# A nanobody against a DUF2147 domain

An arginine sits on a loop beside a stretch of β-strands in the target, a DUF2147 domain-containing protein from Sphingomonadaceae. It offers a binder both a positive charge and a long hydrocarbon stem. All structures and binding effects described here come from computation, not experiment.

Target sequence: MMRAIAFLAVTLATPGMAADQFDLVCVSKTQTVRYRVDLAKGEACSDSCDRVWKMGEATTGELRLIDKRPDYRGDLEERSVVSRQSGEWHYDMSMSGSSSSRDGKCDPAPFSGFPAAKF

Starting nanobody (VHH): QVQLVESGGGVVQAGGSLRLSCAASGSLFFFAIMAWYRQAPGNVRRLVAAILPSGTVLNYEDSVRGRFTISRDNAENTVSLQMNSLKPEDTAIYYCNVEELPPFGSDSIQSWGQGTQVTVSS

Modelled complex:
């Protein structure tokens, strides 16, 4: 009589762990910003993560973290452009055509997660 | 946080001019809006004028428009208020203000001067 064939489960290959979710610790001479990033959802927040926003484009070479929000003095826009290879970081804040910018470097870190939705 | 030092206040005749100056000691780390406020006796502190890093003026109080000019010197971290055609109604304590807007979601950081008295006599 033939021996029974083992029914060992096929090992599940997890897709490559290119981080779709990660933090970025970005440092310039004058500031440190920690971003939390979800590439699959196109969402980000910073520091305390009081607000999750829809981020800008992500390509192989660049990550664009762009947040525009109303302020009683005019729309406030913040832009971070990060090289995904080198971590070089250009930060810009603008209001009513007036802007300030900074350069620095970001390094990846484990994803801290977004706050749980209340409803 | 920066320390703010005002100067240029004093007593002047109606129709006269004064120039207020305010220097920020230390480094401005973020996008900074510089402003002058004033407080007349028995009243709340009110915005006179505010100026963006580019030199764009956000606002003038209606009663000072055309008589007062706000300006800033970014190399010196100084904001100034040229006050012309002064009236007794301009009598107040004038305060320098710097509001820094930190990155994403952080509360602004406000710094205030001690105030400088301007008295306009008739």
């Amino acid at each position: 009589m033939m021996r029974a064939i083992a029914f060992l489960a096929v090992t599940l290959a997890t897709p490559g762990m290119a981080a779709d979710q990660f933090d970025l610790v970005c440092v310039s001479k004058t500031q440190t910003v920690r971003y939390r990033v979800d590439l699959a959802k196109g969402e980000a927040c910073s520091d305390s993560c009081d607000r999750v926003w829809k981020m800008g484009e992500a390509t192989t070479g660049e990550l664009r973290l762009i947040d525009k929000r109303p302020d009683y003095r005019g729309d406030l826009e913040e832009r971070s452009v990060v090289s995904r290879q080198s971590g070089e970081w250009h930060y810009d804040m603008s209001m009513s055509g007036s802007s300030s910018s900074r350069d620095g470097k970001c390094d990846p870190a484990p994803f801290s997660g977004f706050p749980a939705a209340k409803f | 946080q920066v320390q703010l030092v005002e100067s240029g206040g004093g007593v002047v005749q109606a129709g006269g001019s004064l120039r207020l100056s305010c220097a920020a000691s230390g480094s401005l780390f973020f996008f900074a809006i510089m402003a002058w406020y004033r407080q007349a006796p028995g009243n709340v502190r009110r915005l006179v004028a505010a100026i963006l890093p580019s030199g764009t003026v956000l606002n003038y109080e209606d009663s000072v428009r055309g008589r007062f000019t706000i300006s800033r010197d970014n190399a010196e971290n100084t904001v100034s208020l040229q006050m012309n055609s002064l009236k007794p109604e301009d009598t107040a304590i004038y305060y320098c203000n710097v509001e820094e807007l930190p990155p994403f979601g952080s509360d602004s950081i406000q710094s205030w001067g001690q105030g400088t008295q301007v008295t306009v006599s008739s």

Numbering is sequential along each chain and follows no antibody scheme. The arginine is target R73, initially met by binder I33, L58 and E99. Binder F31, L52 and L101 share the target's M93 and M95, while binder P103 and F104 reach toward target Y91 and E78. Each candidate is made from the incumbent, the best design so far, and compared with it.

## The CDR2 edge and the methionine patch

Against the incumbent, P53D is predicted to leave a poorer binder. The CDR2 proline only grazes target S98 and S100, yet with aspartate the complex cannot be placed reliably. So little contact is at stake that the proline may matter more for the loop's shape.

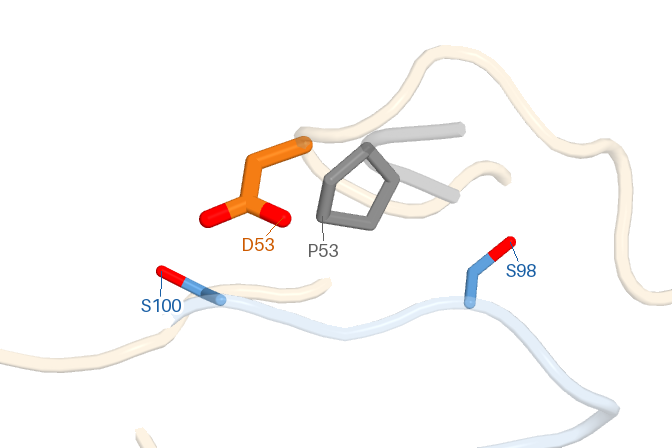
P53D beside target S98 and S100, with the old side chain gray, the new one orange and target residues blue. Here and below, any dashes link polar atoms that lie close in one sampled model; the text counts only contacts that most of the models share.

Carrying L101D, the nanobody is expected to bind far worse than the incumbent. The CDR3 leucine rests on target M93, and the aspartate variant has no dependable pose. A carboxylate is costly to strip of water, and methionine probably offers little in return.

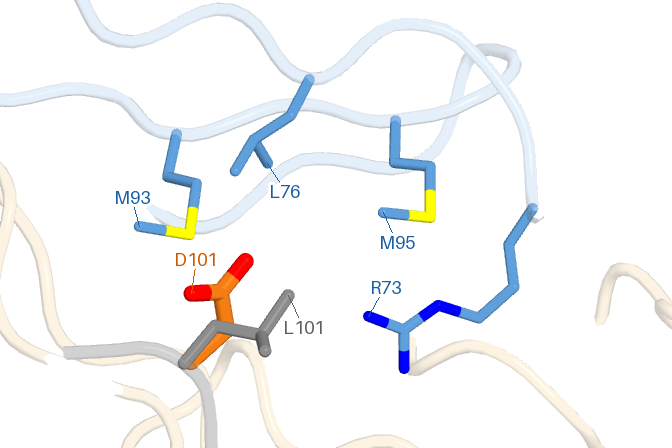
L101D overlaid on the incumbent's pose, near target R73, L76, M93 and M95.

L58A yields a binder predicted to grip about as firmly as the incumbent. Alanine at this CDR2 position still touches target R73, and binder F31 adds contact with target S94. The rest of the leucine apparently contributes little, and the starting design remains the incumbent.

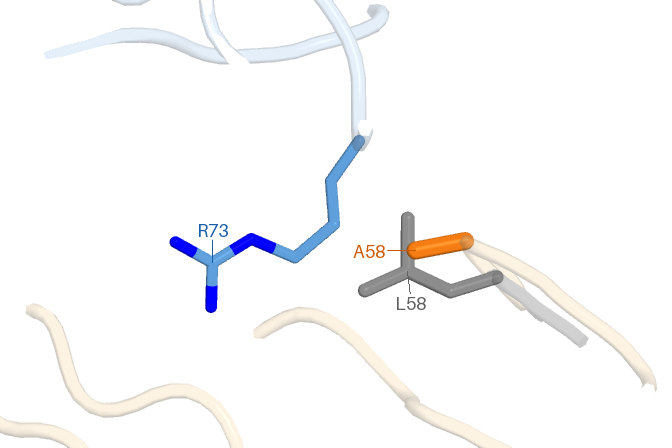
L58A next to target R73.

## The CDR3 tip and neighbouring positions

F104G is predicted to make a better binder and becomes the incumbent. The phenylalanine lies against target Y35, W53, D67, E78 and Y91. Glycine gives all that up but keeps the backbone hydrogen bonds to target S46 and E78, while binder F31 gains target S100. Lost packing cannot explain a gain; perhaps glycine lets the backbone settle more easily.

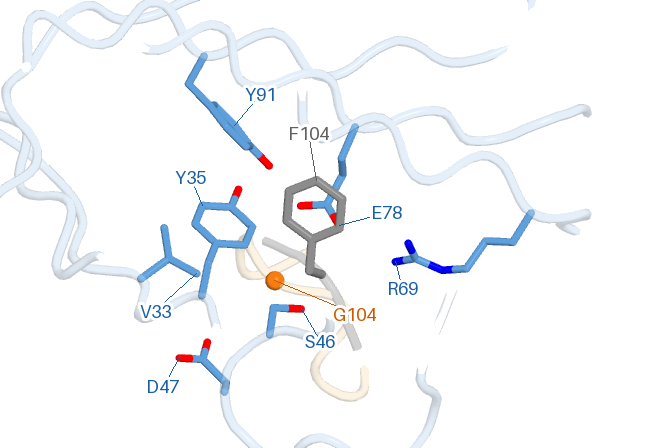
F104G among target V33, Y35, S46, D47, R69, E78 and Y91.

With I33E, modelled binding is far worse. The CDR1 isoleucine touches both target R73 and M95, and glutamate leaves the pose uncertain. An acid might seem a natural partner for arginine, but this position probably needs a compact nonpolar group.

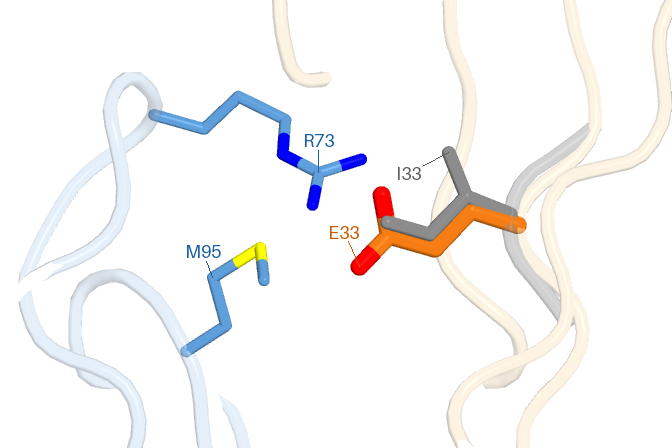
I33E overlaid on the incumbent's pose, beside target R73 and M95.

G105T gives a much weaker predicted grip. The glycine's backbone hydrogen-bonds to target E78, whereas the threonine variant finds no convincing placement. A β-branched side chain restricts backbone angles and may prevent the turn that presents this bond.

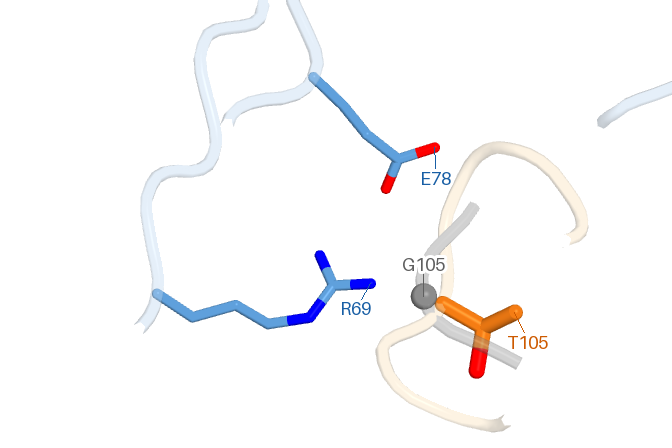
G105T overlaid on the incumbent's pose, near target R69 and E78.

G104S is predicted to leave a poorer binder. Serine keeps both backbone bonds and adds hydrogen bonds to target D67, R69 and E78, but neighbouring binder G105 loses its bond to E78. The new polar contacts may not repay the cost of displacing water and adjusting the loop.

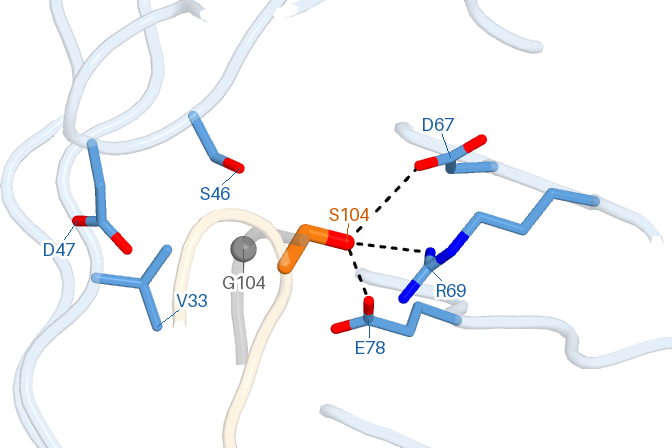
G104S with target V33, S46, D47, D67, R69 and E78.

Carrying G104W, the nanobody is expected to bind worse than the incumbent. Tryptophan hydrogen-bonds to target Y35 and covers much the same surface as the original phenylalanine. However, its backbone bond to target S46 disappears, as does the one from binder G105 to target E78. The large ring seems to fit at the backbone's expense.

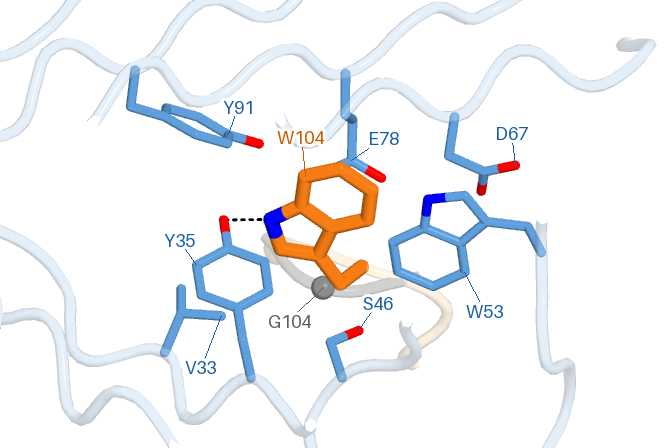
G104W among target V33, Y35, S46, W53, D67, E78 and Y91.

L101S+S106T yields a far looser predicted grip. In the incumbent, binder L101 lies against target L76 and M93, while binder S106 only brushes target D47. The double variant has no trustworthy pose. Losing the leucine is a plausible cause, given L101D, but the two edits cannot be separated.

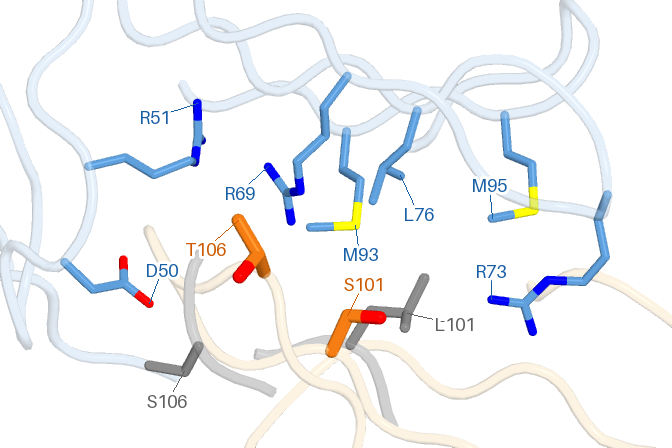
L101S+S106T overlaid on the incumbent's pose, with target residues including R69, R73, L76, M93 and M95.

## CDR1 and CDR3 across the site

F31W is computed to make a poorer binder. The CDR1 phenylalanine covers target M93, M95 and S100. Tryptophan retains M93 and hydrogen-bonds to its backbone and to S100, but gives up M95, which binder L52 picks up. Binder F30 also loses target Y91, S100 and R102, suggesting that the larger ring displaces its neighbour.

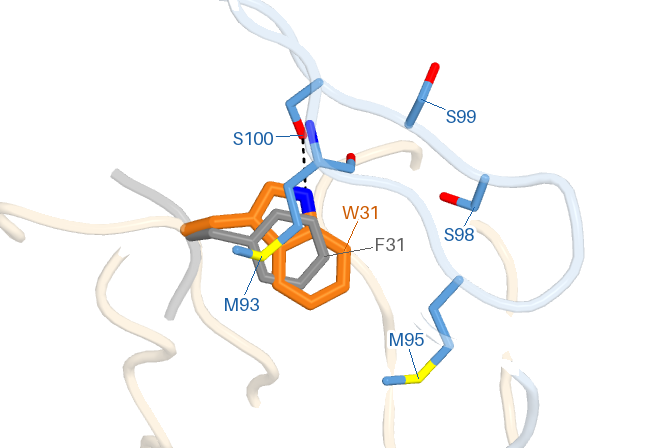
F31W against target M93, M95, S98, S99 and S100.

Carrying F29T+E99D, the nanobody is predicted to bind better, and both edits pass into the new incumbent. In CDR1, F29 has no lasting target contact, and threonine only skims target T30 and R102. In CDR3, the shorter aspartate preserves the salt bridge to target R73. Binder L52 also gains target M95. A less mobile salt bridge or a resettled CDR1 could help, but neither edit can be credited alone.

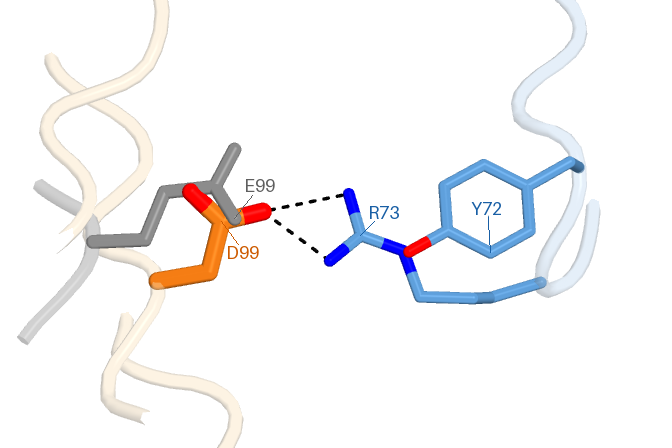
E99D beside target Y72 and R73.

G104F yields much the same predicted grip, so glycine stays. The restored ring now meets target Q31, V33, Y35, W89 and Y91. The backbone keeps its bond to target E78 but loses S46, and binder P103 loses target V33. Gains and losses seem to cancel, so glycine's earlier advantage over phenylalanine may depend on the surrounding sequence.

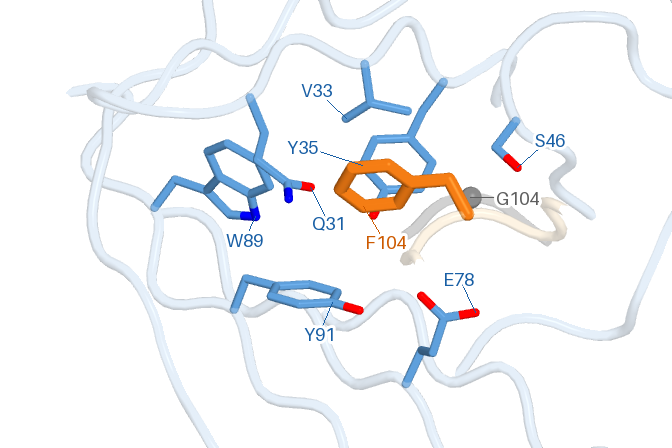
G104F among target Q31, V33, Y35, S46, E78, W89 and Y91.

## Around the arginine loop, and back to the tip

Against the incumbent, L52F is predicted to give a better binder, and it is carried forward. The CDR2 leucine touches target M95 and S98; phenylalanine keeps both and reaches S96, although binder I33 loses M95. Aromatic rings pair well with methionine, and the broader face probably covers this patch more fully.

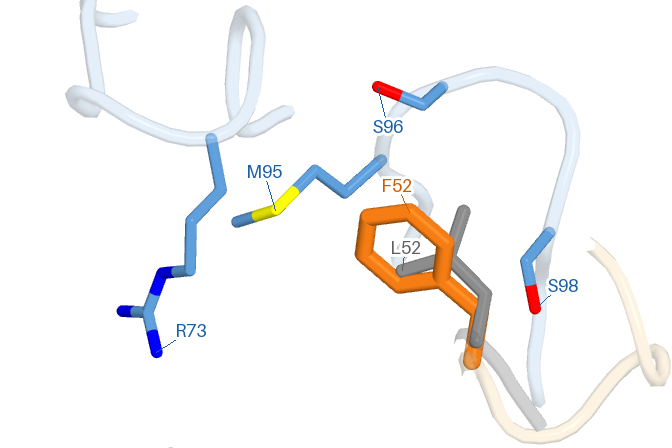
L52F with target R73, M95, S96 and S98.

With L58R, the nanobody is expected to bind far worse. Leucine leans on target R73, whereas arginine makes no sustained target contact, and binder I33 loses R73 too. Since alanine is tolerated here, repulsion between positive charges is a likelier cause than the missing leucine.

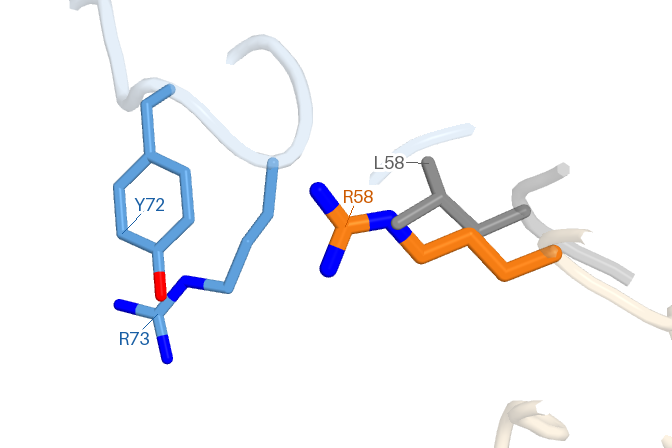
L58R near target Y72 and R73.

I33Y gives a much weaker modelled grip. Isoleucine sits against target R73, and with tyrosine no reliable arrangement emerges. Together with I33E, this suggests a confined spot that takes neither a charge nor a large polar ring.

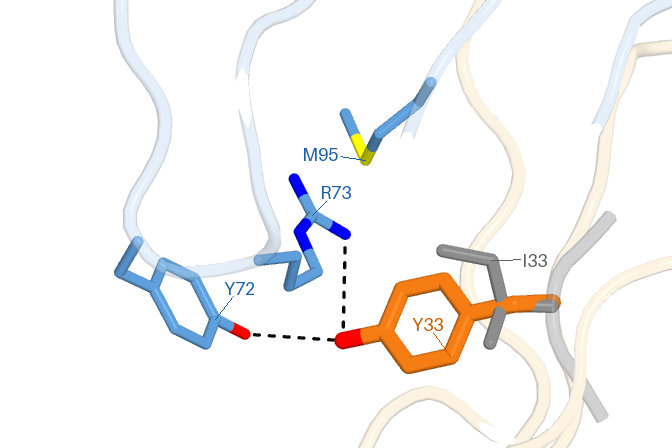
I33Y overlaid on the incumbent's pose, near target Y72, R73 and M95.

G104S, applied to the present incumbent, is predicted to leave a far poorer binder. The backbone bonds to target S46 and E78 persist, and binder I33 regains target M95, though serine forms none of its earlier extra hydrogen bonds. These contacts do not explain the size of the drop.

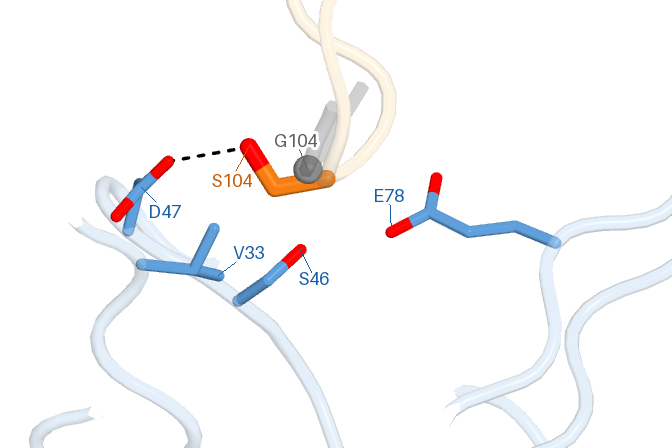
G104S with target V33, S46, D47 and E78.

Carrying F52Y, the nanobody is computed to bind worse than the incumbent. Tyrosine keeps the ring's contacts with target M95, S96 and S98, adding hydrogen bonds to S96 and the backbone of target R73. Burying the hydroxyl may cost more than those bonds return.

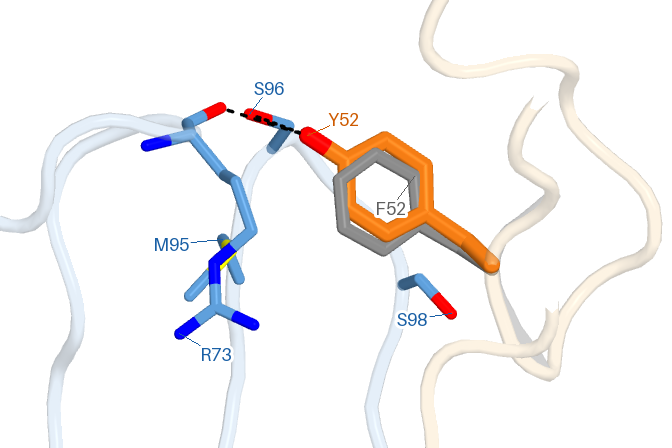
F52Y with target R73, M95, S96 and S98.

L58F yields a firmer predicted grip and becomes the incumbent. Phenylalanine keeps the leucine's contact with target R73 and extends to Y72, while binder I33 recovers target M95. A ring can lie against both arginine and tyrosine, which may be why it helps where leucine does no better than alanine.

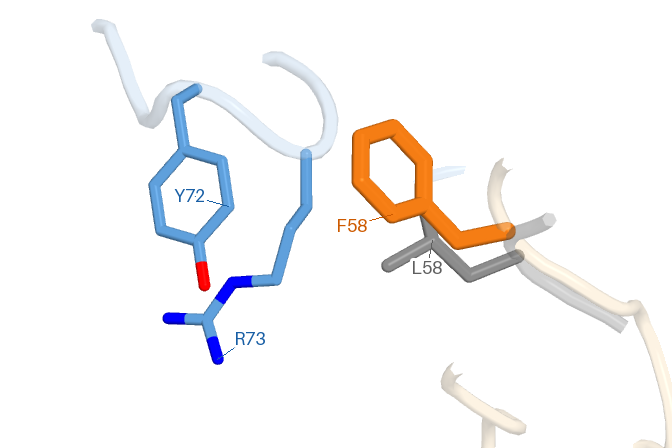
L58F against target Y72 and R73.

## What this target wants from a binder

The best design overall carries F29T+L52F+L58F+E99D+F104G. It is predicted to bind far better than the starting nanobody, and its interface is modelled with confidence.

Final sequence: QVQLVESGGGVVQAGGSLRLSCAASGSLTFFAIMAWYRQAPGNVRRLVAAIFPSGTVFNYEDSVRGRFTISRDNAENTVSLQMNSLKPEDTAIYYCNVDELPPGGSDSIQSWGQGTQVTVSS

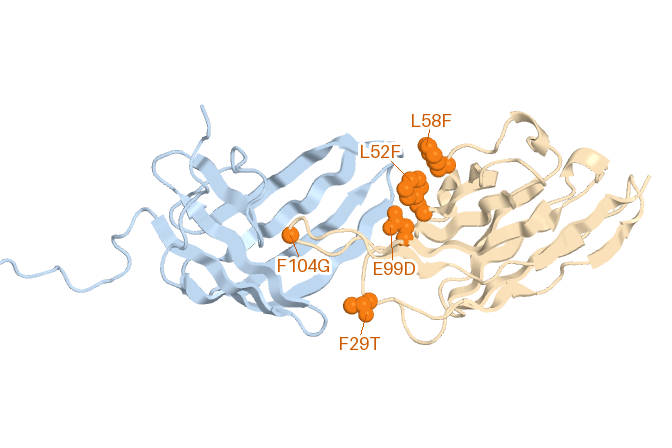
The final complex, with the target pale blue, the binder pale orange and side chains that differ from the start as orange spheres.

Around target R73, the predictions favor an acid at binder position 99 and nonpolar company elsewhere: compact isoleucine at 33, and phenylalanine at 58, reaching target Y72. Aspartate at 99 and threonine at 29 are supported only as a pair. Over target M93 and M95, the preferred cover is binder F31, F52 and L101, with binder S54 bonding through its backbone to target S98.

At the CDR3 tip, the predictions favor backbone hydrogen bonds to target S46 and E78, with glycines at binder positions 104 and 105 and binder P103 resting on target Q31, V33 and Y91. Nothing tried at 104 beats glycine, although phenylalanine matches it in one background.

The predictions argue against acids at binder positions 33, 53 and 101, tyrosine at 33, arginine at 58 and threonine at 105. They also discourage chasing extra side-chain hydrogen bonds: binder W31, Y52, S104 and W104 can each form them, yet each is modelled to bind worse than the residue it replaces.